The target was a DUF7424 domain-containing protein.

Target sequence: MKKIFMVAVISSLLVGCKVDLETKINTDNLLSSEQNIVKGNINFEVSSCNDFEDSRKESKSLIELKNKVPEIFRDAEYVECYKQKLNSFAHFSIPVGVGKVEDGQNTVDTDLMVFSYKEILAGVYASEGVIKRIKQAEKNSHQKMDFSISIILMPGNVKMDKVVALGVTFTGDTSKNDPVLIGRIKFGNKPLTFKLSDVSVNQLMQYGMVPFLVTPEYFTLYK

Starting minibinder: GLWEKIMKFRKNLFGDDDFKELLDKLEDADKDTLKEFLEAFQKAYKKFKGNSDENMRLKFLIGFILAYFYYKLDDDDDDFFFFFFFFN

Predicted complex (target, then binder):
């Protein structure tokens, strides 16, 4: 029917299906009570970076993304558009909060934060505002955004043993469907990349917060 | 705010009497019993077909219980990782 076709056309112009978020976090900053803001990388899949008729010009889809992305993610700044194999991506930077949260403490005013809190060594927070804007954009386009969220933990001065990972994959694992990856992590002097599972991304988008690294003591809190 | 969400998450997870009763029963279970429960939970997890928001939330909660099992089953000083993959 004509009505369904018109909605589908509008949906395909808003954003690509895939959205990659990647943030580098120093573990010393993550555990610090002095909250900071770092730059996160967010990549939106586009049909092309360049105009079909003149490759020196930006494509219409890229121009539309450059206008729409800051409406969804506050303070997003366009960086570049690039082609990787057969896919094109528009790269933006966004502010990401990083730090330890104390009881009753206000957080830095960013759409996203990677935080620590007591037995939660690392978790992801998305503000109510950004979740609302994402859901509104999905409603307007009648298409869900497919988020891939990766946190790169850079080694610091604090060494941690016996860390339990929840709902993530890490370096060398390509599974995206795994609802939970469970294991002990030994932090060495090399970066570790943690990719949230689809289950963890859903938890984040529905409830605004998902822990992904905890200490063993976390499992004794039920008592 | 974030702090309120952390508190609500903890209350929902650890304030649940059924979940606390389960953890209490597993506290003193031997390794063979824990392995049987782990296998049962993995089978239950696979029953949650599809990617609806409710099913994904239940998968997350079951995964948290599985993390507890692996924490309890890990009885030595080794440094290697344990991996569980649950495919839909």
């Amino acid at each position: 029917m004509k009505k369904i076709f018109m909605v589908a056309v509008i949906s395909s112009l808003l954003v690509g299906c895939k959205v990659d978020l990647e943030t580098k976090i120093n573990t010393d900053n993550l555990l610090s009570s002095e909250q900071n803001i770092v730059k996160g990388n967010i990549n939106f899949e586009v049909s092309s970076c360049n105009d079909f008729e003149d490759s020196r010009k930006e494509s219409k889809s890229l121009i539309e993304l450059k206008n729409k992305v800051p409406e969804i993610f506050r303070d997003a700044e366009y960086v570049e558009c690039y082609k990787q194999k057969l896919n094109s991506f528009a790269h933006f930077s966004i502010p990401v909060g990083v730090g330890k949260v104390e009881d009753g403490q206000n957080t830095v005013d960013t759409d996203l934060m990677v935080f620590s809190y007591k037995e939660i060594l690392a978790g992801v927070y998305a503000s109510e505002g950004v979740i609302k804007r994402i859901k509104q954009a999905e409603k307007n386009s009648h298409q869900k955004m497919d988020f891939s969220i990766s946190i790169i933990l850079m080694p610091g001065n604090v060494k941690m043993d016996k860390v339990v990972a929840l709902g993530v994959t890490f370096t060398g694992d390509t599974s995206k469907n795994d609802p939970v990856l469970i294991g002990r992590i030994k932090f060495g002097n090399k970066p570790l990349t943690f990719k949230l599972s689809d289950v963890s991304v859903n938890q984040l988008m529905q409830y605004g917060m998902v822990p992904f690294l905890v200490t063993p003591e976390y499992f004794t809190l039920y008592k | 705010g974030l702090w309120e969400k952390i508190m609500k998450f903890r209350k929902n997870l650890f304030g649940d009497d059924d979940f606390k009763e389960l953890l209490d029963k597993l506290e003193d279970a031997d390794k063979d019993t824990l392995k049987e429960f782990l296998e049962a939970f993995q089978k239950a997890y696979k029953k949650f077909k599809g990617n609806s928001d409710e099913n994904m939330r239940l998968k997350f909660l079951i995964g948290f219980i599985l993390a507890y099992f692996y924490y309890k089953l890990d009885d030595d000083d080794d440094d290697f990782f344990f991996f569980f993959f649950f495919f839909n």

Every structure here was modeled, and every verdict on binding is a prediction drawn from those models rather than a measurement.

E27P+D53S+R57Y scored below the starting design, which remained the template. Binder E27 had formed a salt bridge with target K223, while D53 and R57 had hydrogen-bonded to target N202, Q206 and Y207. The variant could not be placed reliably, so losing those bonds and putting proline in a helix were only plausible causes.

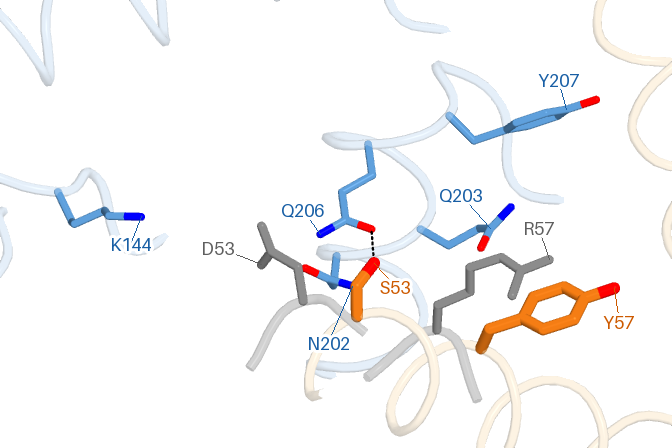
R57Y and D53S are shown near target N202, Q206 and Y207, with old side chains gray, new ones orange and target residues blue. Here and below, any dashes link polar atoms that lie close in one sampled model; only those that persist from model to model count as bonds in the text.

F14H+D79G+F81Y was also disfavored by the calculation. Binder F14 had rested against target Y218, L221 and Y222, and F81 against target R184, while D79 had no steady partner. No trustworthy pose emerged, but histidine may have been too polar for the first patch.

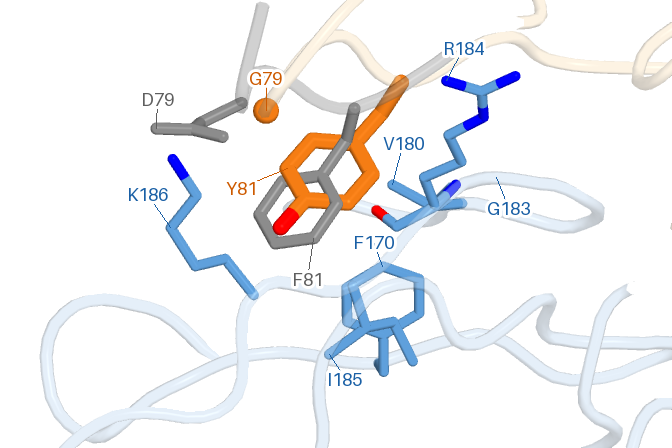
F81Y and D79G are shown with target G183, R184 and I185.

K8R+F87L scored far above the template and replaced it. Binder R8 now brushed target Q206 and Y207. In the binder's tail, F87 had only grazed target N177 and D178, whereas L87 lay against target G167 and made a backbone hydrogen bond to S197. Binder F9 and N12 also gained contact with target Y207. Neither mutation was tested alone, so the credit could not be divided.

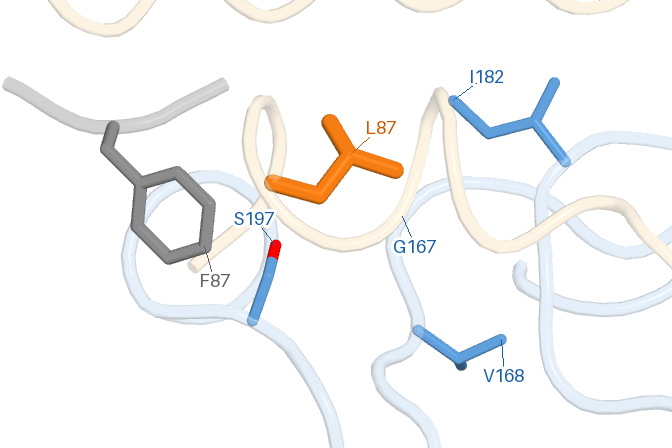
F87L is shown near target G167 and S197, with the old binder laid onto the new pose.

L2I+N12S+Y71R fell far below this new template. Binder I2 kept leucine's partners, target V101, T107, F115 and Y125, but S12 lost target Y207, and R71 traded target V164 for F219. Binder W3 also let go of target Y117, suggesting that helix 1 sat less well.

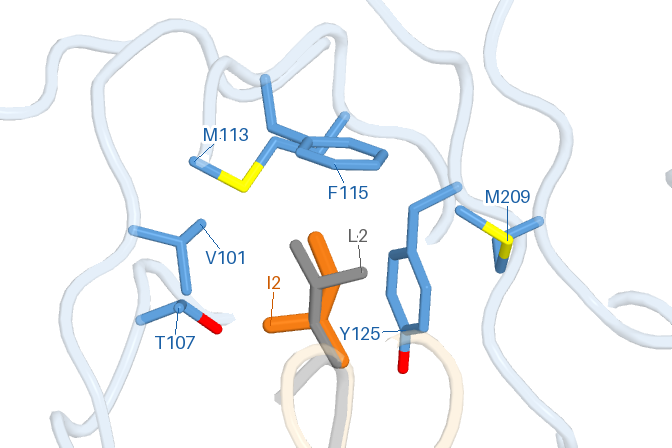
L2I is shown among target V101, T107, F115 and Y125.

The calculation strongly disfavored L2I+F60W+Y71R too. Binder I2 and R71 behaved as before, W60 added target P211, and binder N12 lost target Y207. Two large drops cast suspicion on the shared mutations, a β-branched residue in a helix and a charge on a nonpolar patch, without separating them.

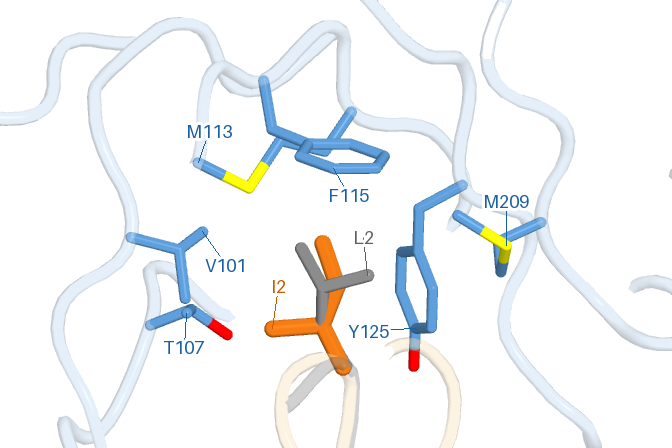
L2I is shown with target F115, Y125 and M209.

F9L+D53K+F64I scored below the template. Binder L9 kept target M209 and P211 but lost Y207, and I64 only skimmed target Y218 and F219, where the phenyl ring had packed. Binder K53 also brought a positive charge near target K135. Thinner packing and repulsion could both have contributed.

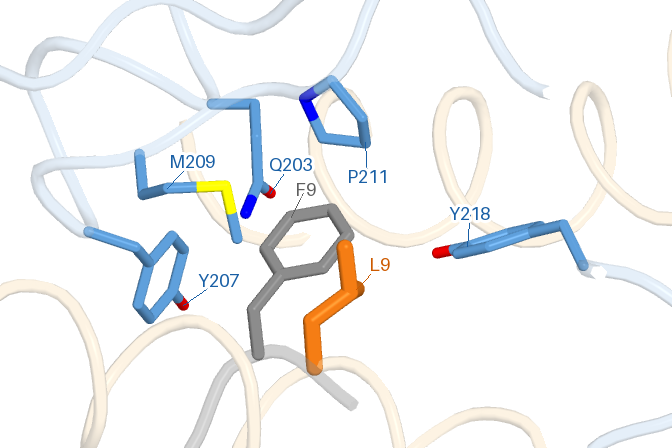
F9L is shown beside target Y207, M209 and P211.

F9L+F60W+A67G was likewise disfavored. This time binder L9 retained target Y207, and W60 again reached target P211. Binder G67, however, gave up alanine's packing against target I182 and F219, and glycine's flexibility may have weakened helix 4.

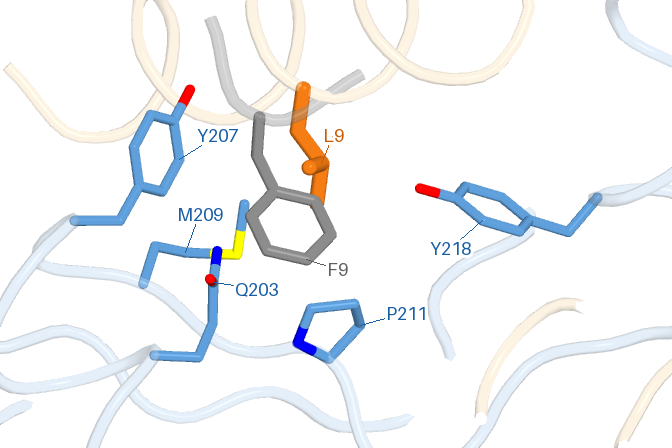
F9L is shown with target Q203, Y207 and P211.

L2I+M56L+A67G landed far below the template. Binder M56 had stretched across target D198, V199 and N202, a fit that branched leucine might not reproduce. With no dependable pose, and both other mutations already seen in disfavored variants, the cause stayed open.

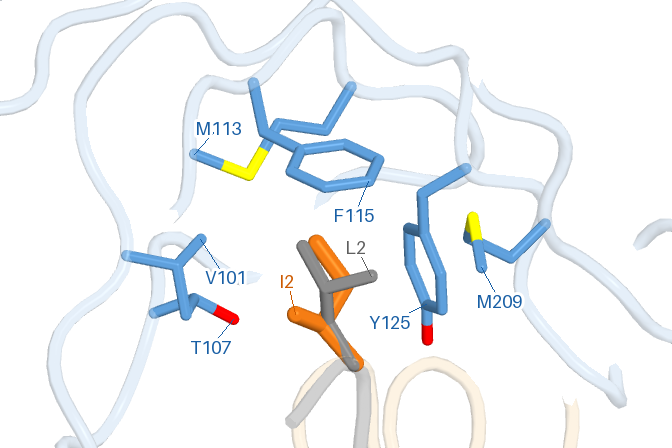
L2I is shown near target V101, M113 and F115.

K5N+G63A+F83P was favored by the calculation and became the template. The direct contacts explained little: binder K5 had packed against target Y125 and G208, and all three new residues touched the target only lightly. Elsewhere, binder R8, F60 and Y68 gained packing against target Y207, L166 and T220, respectively. Alanine may have steadied helix 4, and proline may have restrained the tail.

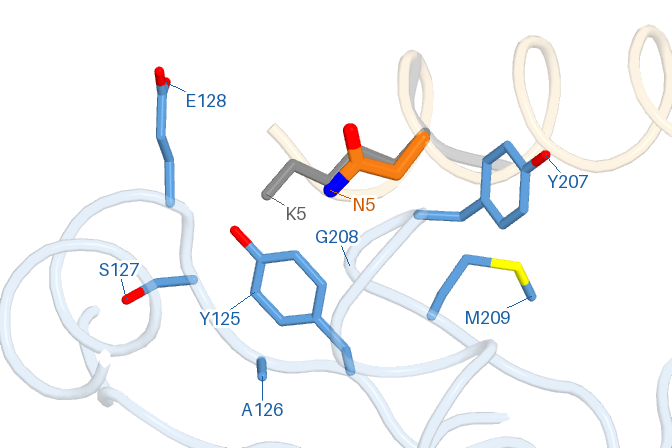
K5N is shown beside target Y125, Y207 and G208.

F9L+Y68R scored far below the updated template. Binder L9 lost target Y207, as did N12, while R68 kept target F219 but lost T220. The salt bridge from binder E27 to target K223 also disappeared. Either aromatic ring may have helped hold the helices in place.

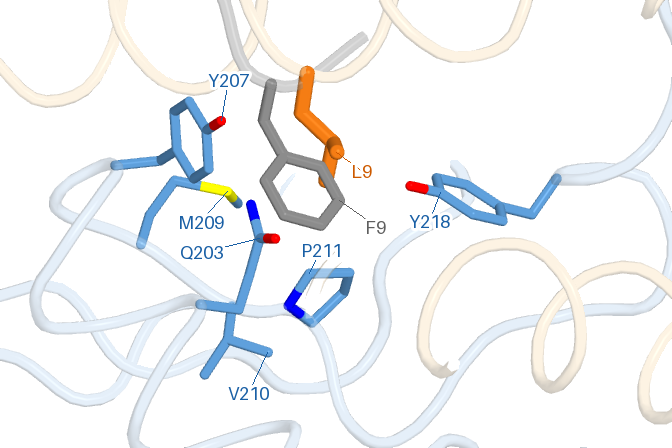
F9L is shown among target Y207, M209, V210 and P211.

The calculation disfavored N5V+L87S+N88M. Binder V5 packed more closely against target Y125, G208 and M209, but the end of the tail came loose. In the template, L87 had lain against target P179, and N88 had contacted target D178 and P179 and hydrogen-bonded to the N177 backbone. Neither replacement held a steady contact, which perhaps outweighed any gain from valine.

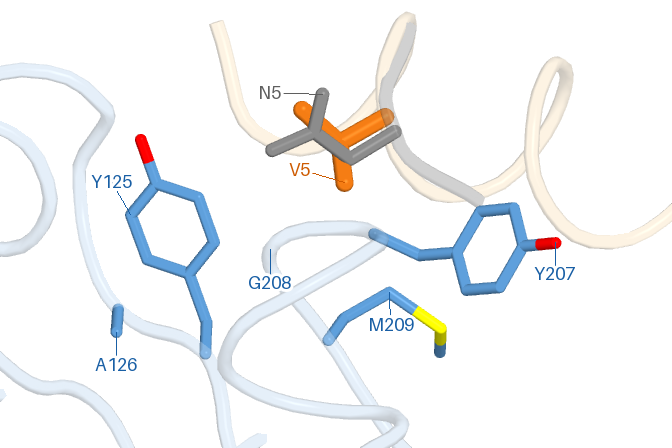
N5V is shown with target Y125, G208 and M209.

W3R+F14W+F64I came in far below the template. Binder R3 stayed against target D103 and Y117 but lost tryptophan's hydrogen bonds to both. Binder W14 added target Y218, while I64 left target Y218 and F219 for L166. New salt bridges elsewhere, to target E119 and R184, apparently could not compensate.

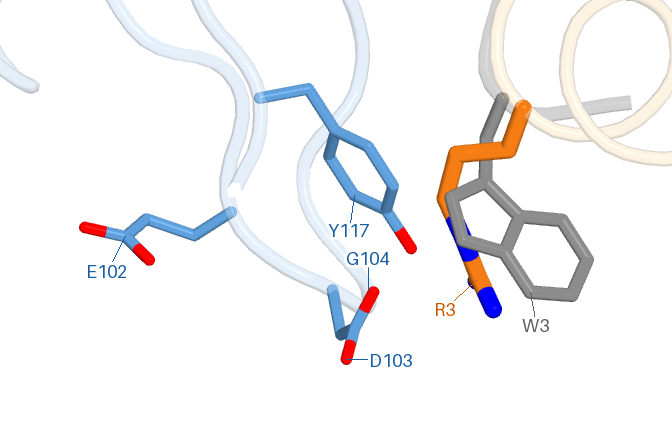
W3R is shown near target D103, G104 and Y117.

E27D+D79N+F80E was disfavored. Binder D27 preserved the salt bridge to target K223, N79 still grazed target R184, and E80 lost a light touch on target G183 and R184. These small differences gave no clear explanation, although helix 4 also lost packing against target V164 and T220.

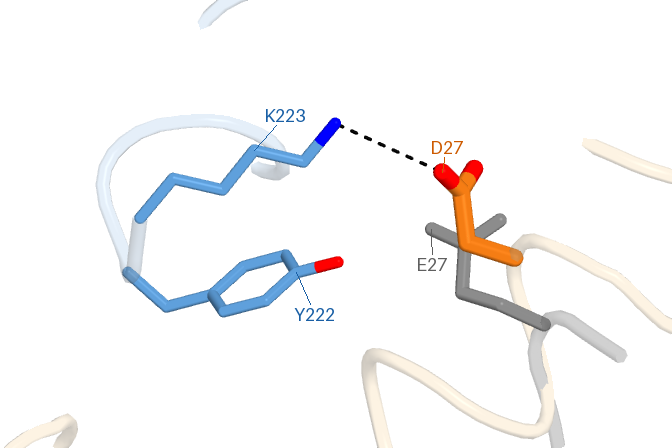
E27D is shown beside target Y222 and K223.

F60W+F86K scored below the template. Binder W60 kept phenylalanine's partners and added target P211 and a hydrogen bond to S200. Binder K86 exchanged packing against target P179 for a salt bridge with target D173, and Y68 lost target T220. The lost packing may have mattered more than the added bonds.

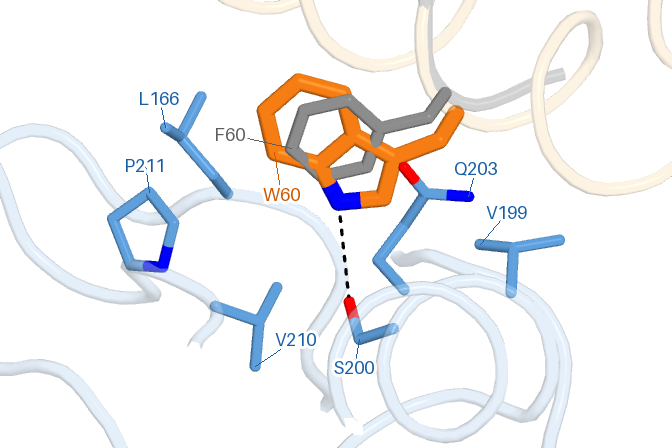
F60W is shown among target L166, V199, S200 and P211.

R8Y+F14L+M56F was strongly disfavored. Binder R8 had hydrogen-bonded to the backbone of target Y207, F14 had covered target L221 and Y222, and flexible M56 had fitted along target D198, V199 and N202. The model was too uncertain to show which site suffered.

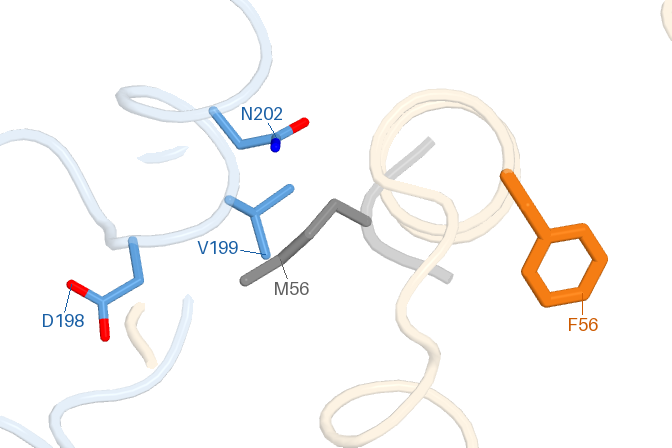
M56F is shown near target D198, V199 and N202, with the variant laid onto the earlier design's pose.

F14Y+D53K also scored far below the template. Binder Y14 kept its packing and gained a hydrogen bond to the backbone of target Y218. Binder K53, however, lost aspartate's hydrogen bonds to target N202 and Q206. That seemed the likelier cause, although a cost from tyrosine could not be excluded.

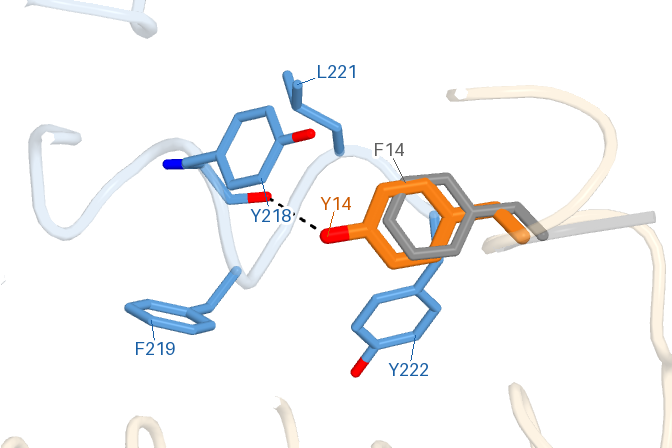
F14Y is shown with target Y218, L221 and Y222.

The calculation strongly disfavored L66R+F85W+F86Q. Binder W85 settled against target I185 and F194, while Q86 lost target P179, suggesting a displaced tail. Binder position 66 had no steady target contact before or after, so any harm from arginine was probably indirect.

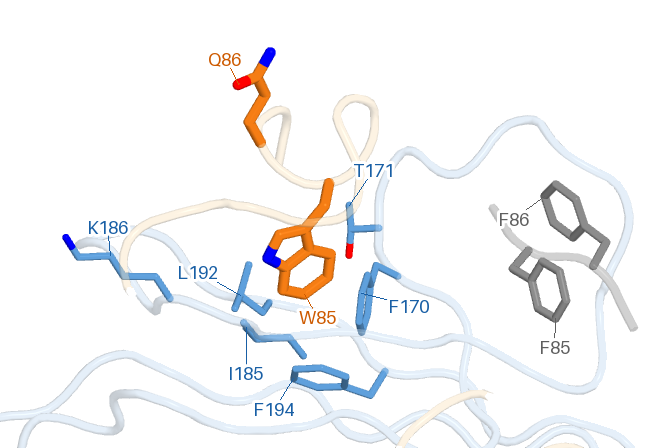
F85W and F86Q are shown near target I185 and F194, with the old binder laid onto the new pose.

The best design overall carried K5N+K8R+G63A+F83P+F87L. It scored far above the start, and its interface was predicted with confidence.

Final sequence: GLWENIMRFRKNLFGDDDFKELLDKLEDADKDTLKEFLEAFQKAYKKFKGNSDENMRLKFLIAFILAYFYYKLDDDDDDFFFPFFFLN

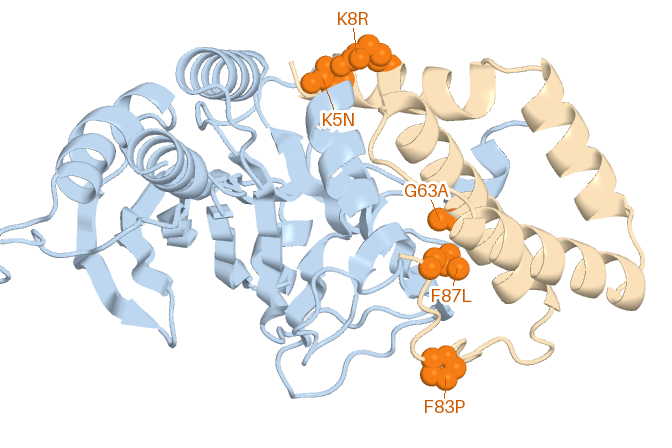
The final complex is shown with the target pale blue, the binder pale orange and side chains that differ from the start as orange spheres.

For this target, the predictions favored broad hydrophobic and aromatic packing edged with hydrogen bonds. On binder helix 1, that meant aliphatic L2 and I6 against target F115 and M209, W3 bonding to target D103 and Y117, and F14 against target L221 and Y222. Aromatic F9 and polar R8 and N12 gathered around target Y207, which gained contacts in both favored variants. On helix 4, the preferred set was D53 bonding to target N202 and Q206, nonpolar M56 and F60 around target V199, and aromatic F64 and Y68 with small A67 around target F219. Acidic E27 paired with target K223, and the tail's F86, L87 and N88 covered target P179.

The predictions went against variants with smaller aliphatic or charged residues in place of the binder's interface aromatics, and against those with isoleucine at 2, lysine at 53, tryptophan at 60 or glycine at 67. Since mutations always came in groups, these were trends rather than isolated effects. The calculation generally favored preserving the existing packing, and an extra hydrogen bond or salt bridge was repeatedly not enough to make a variant score higher.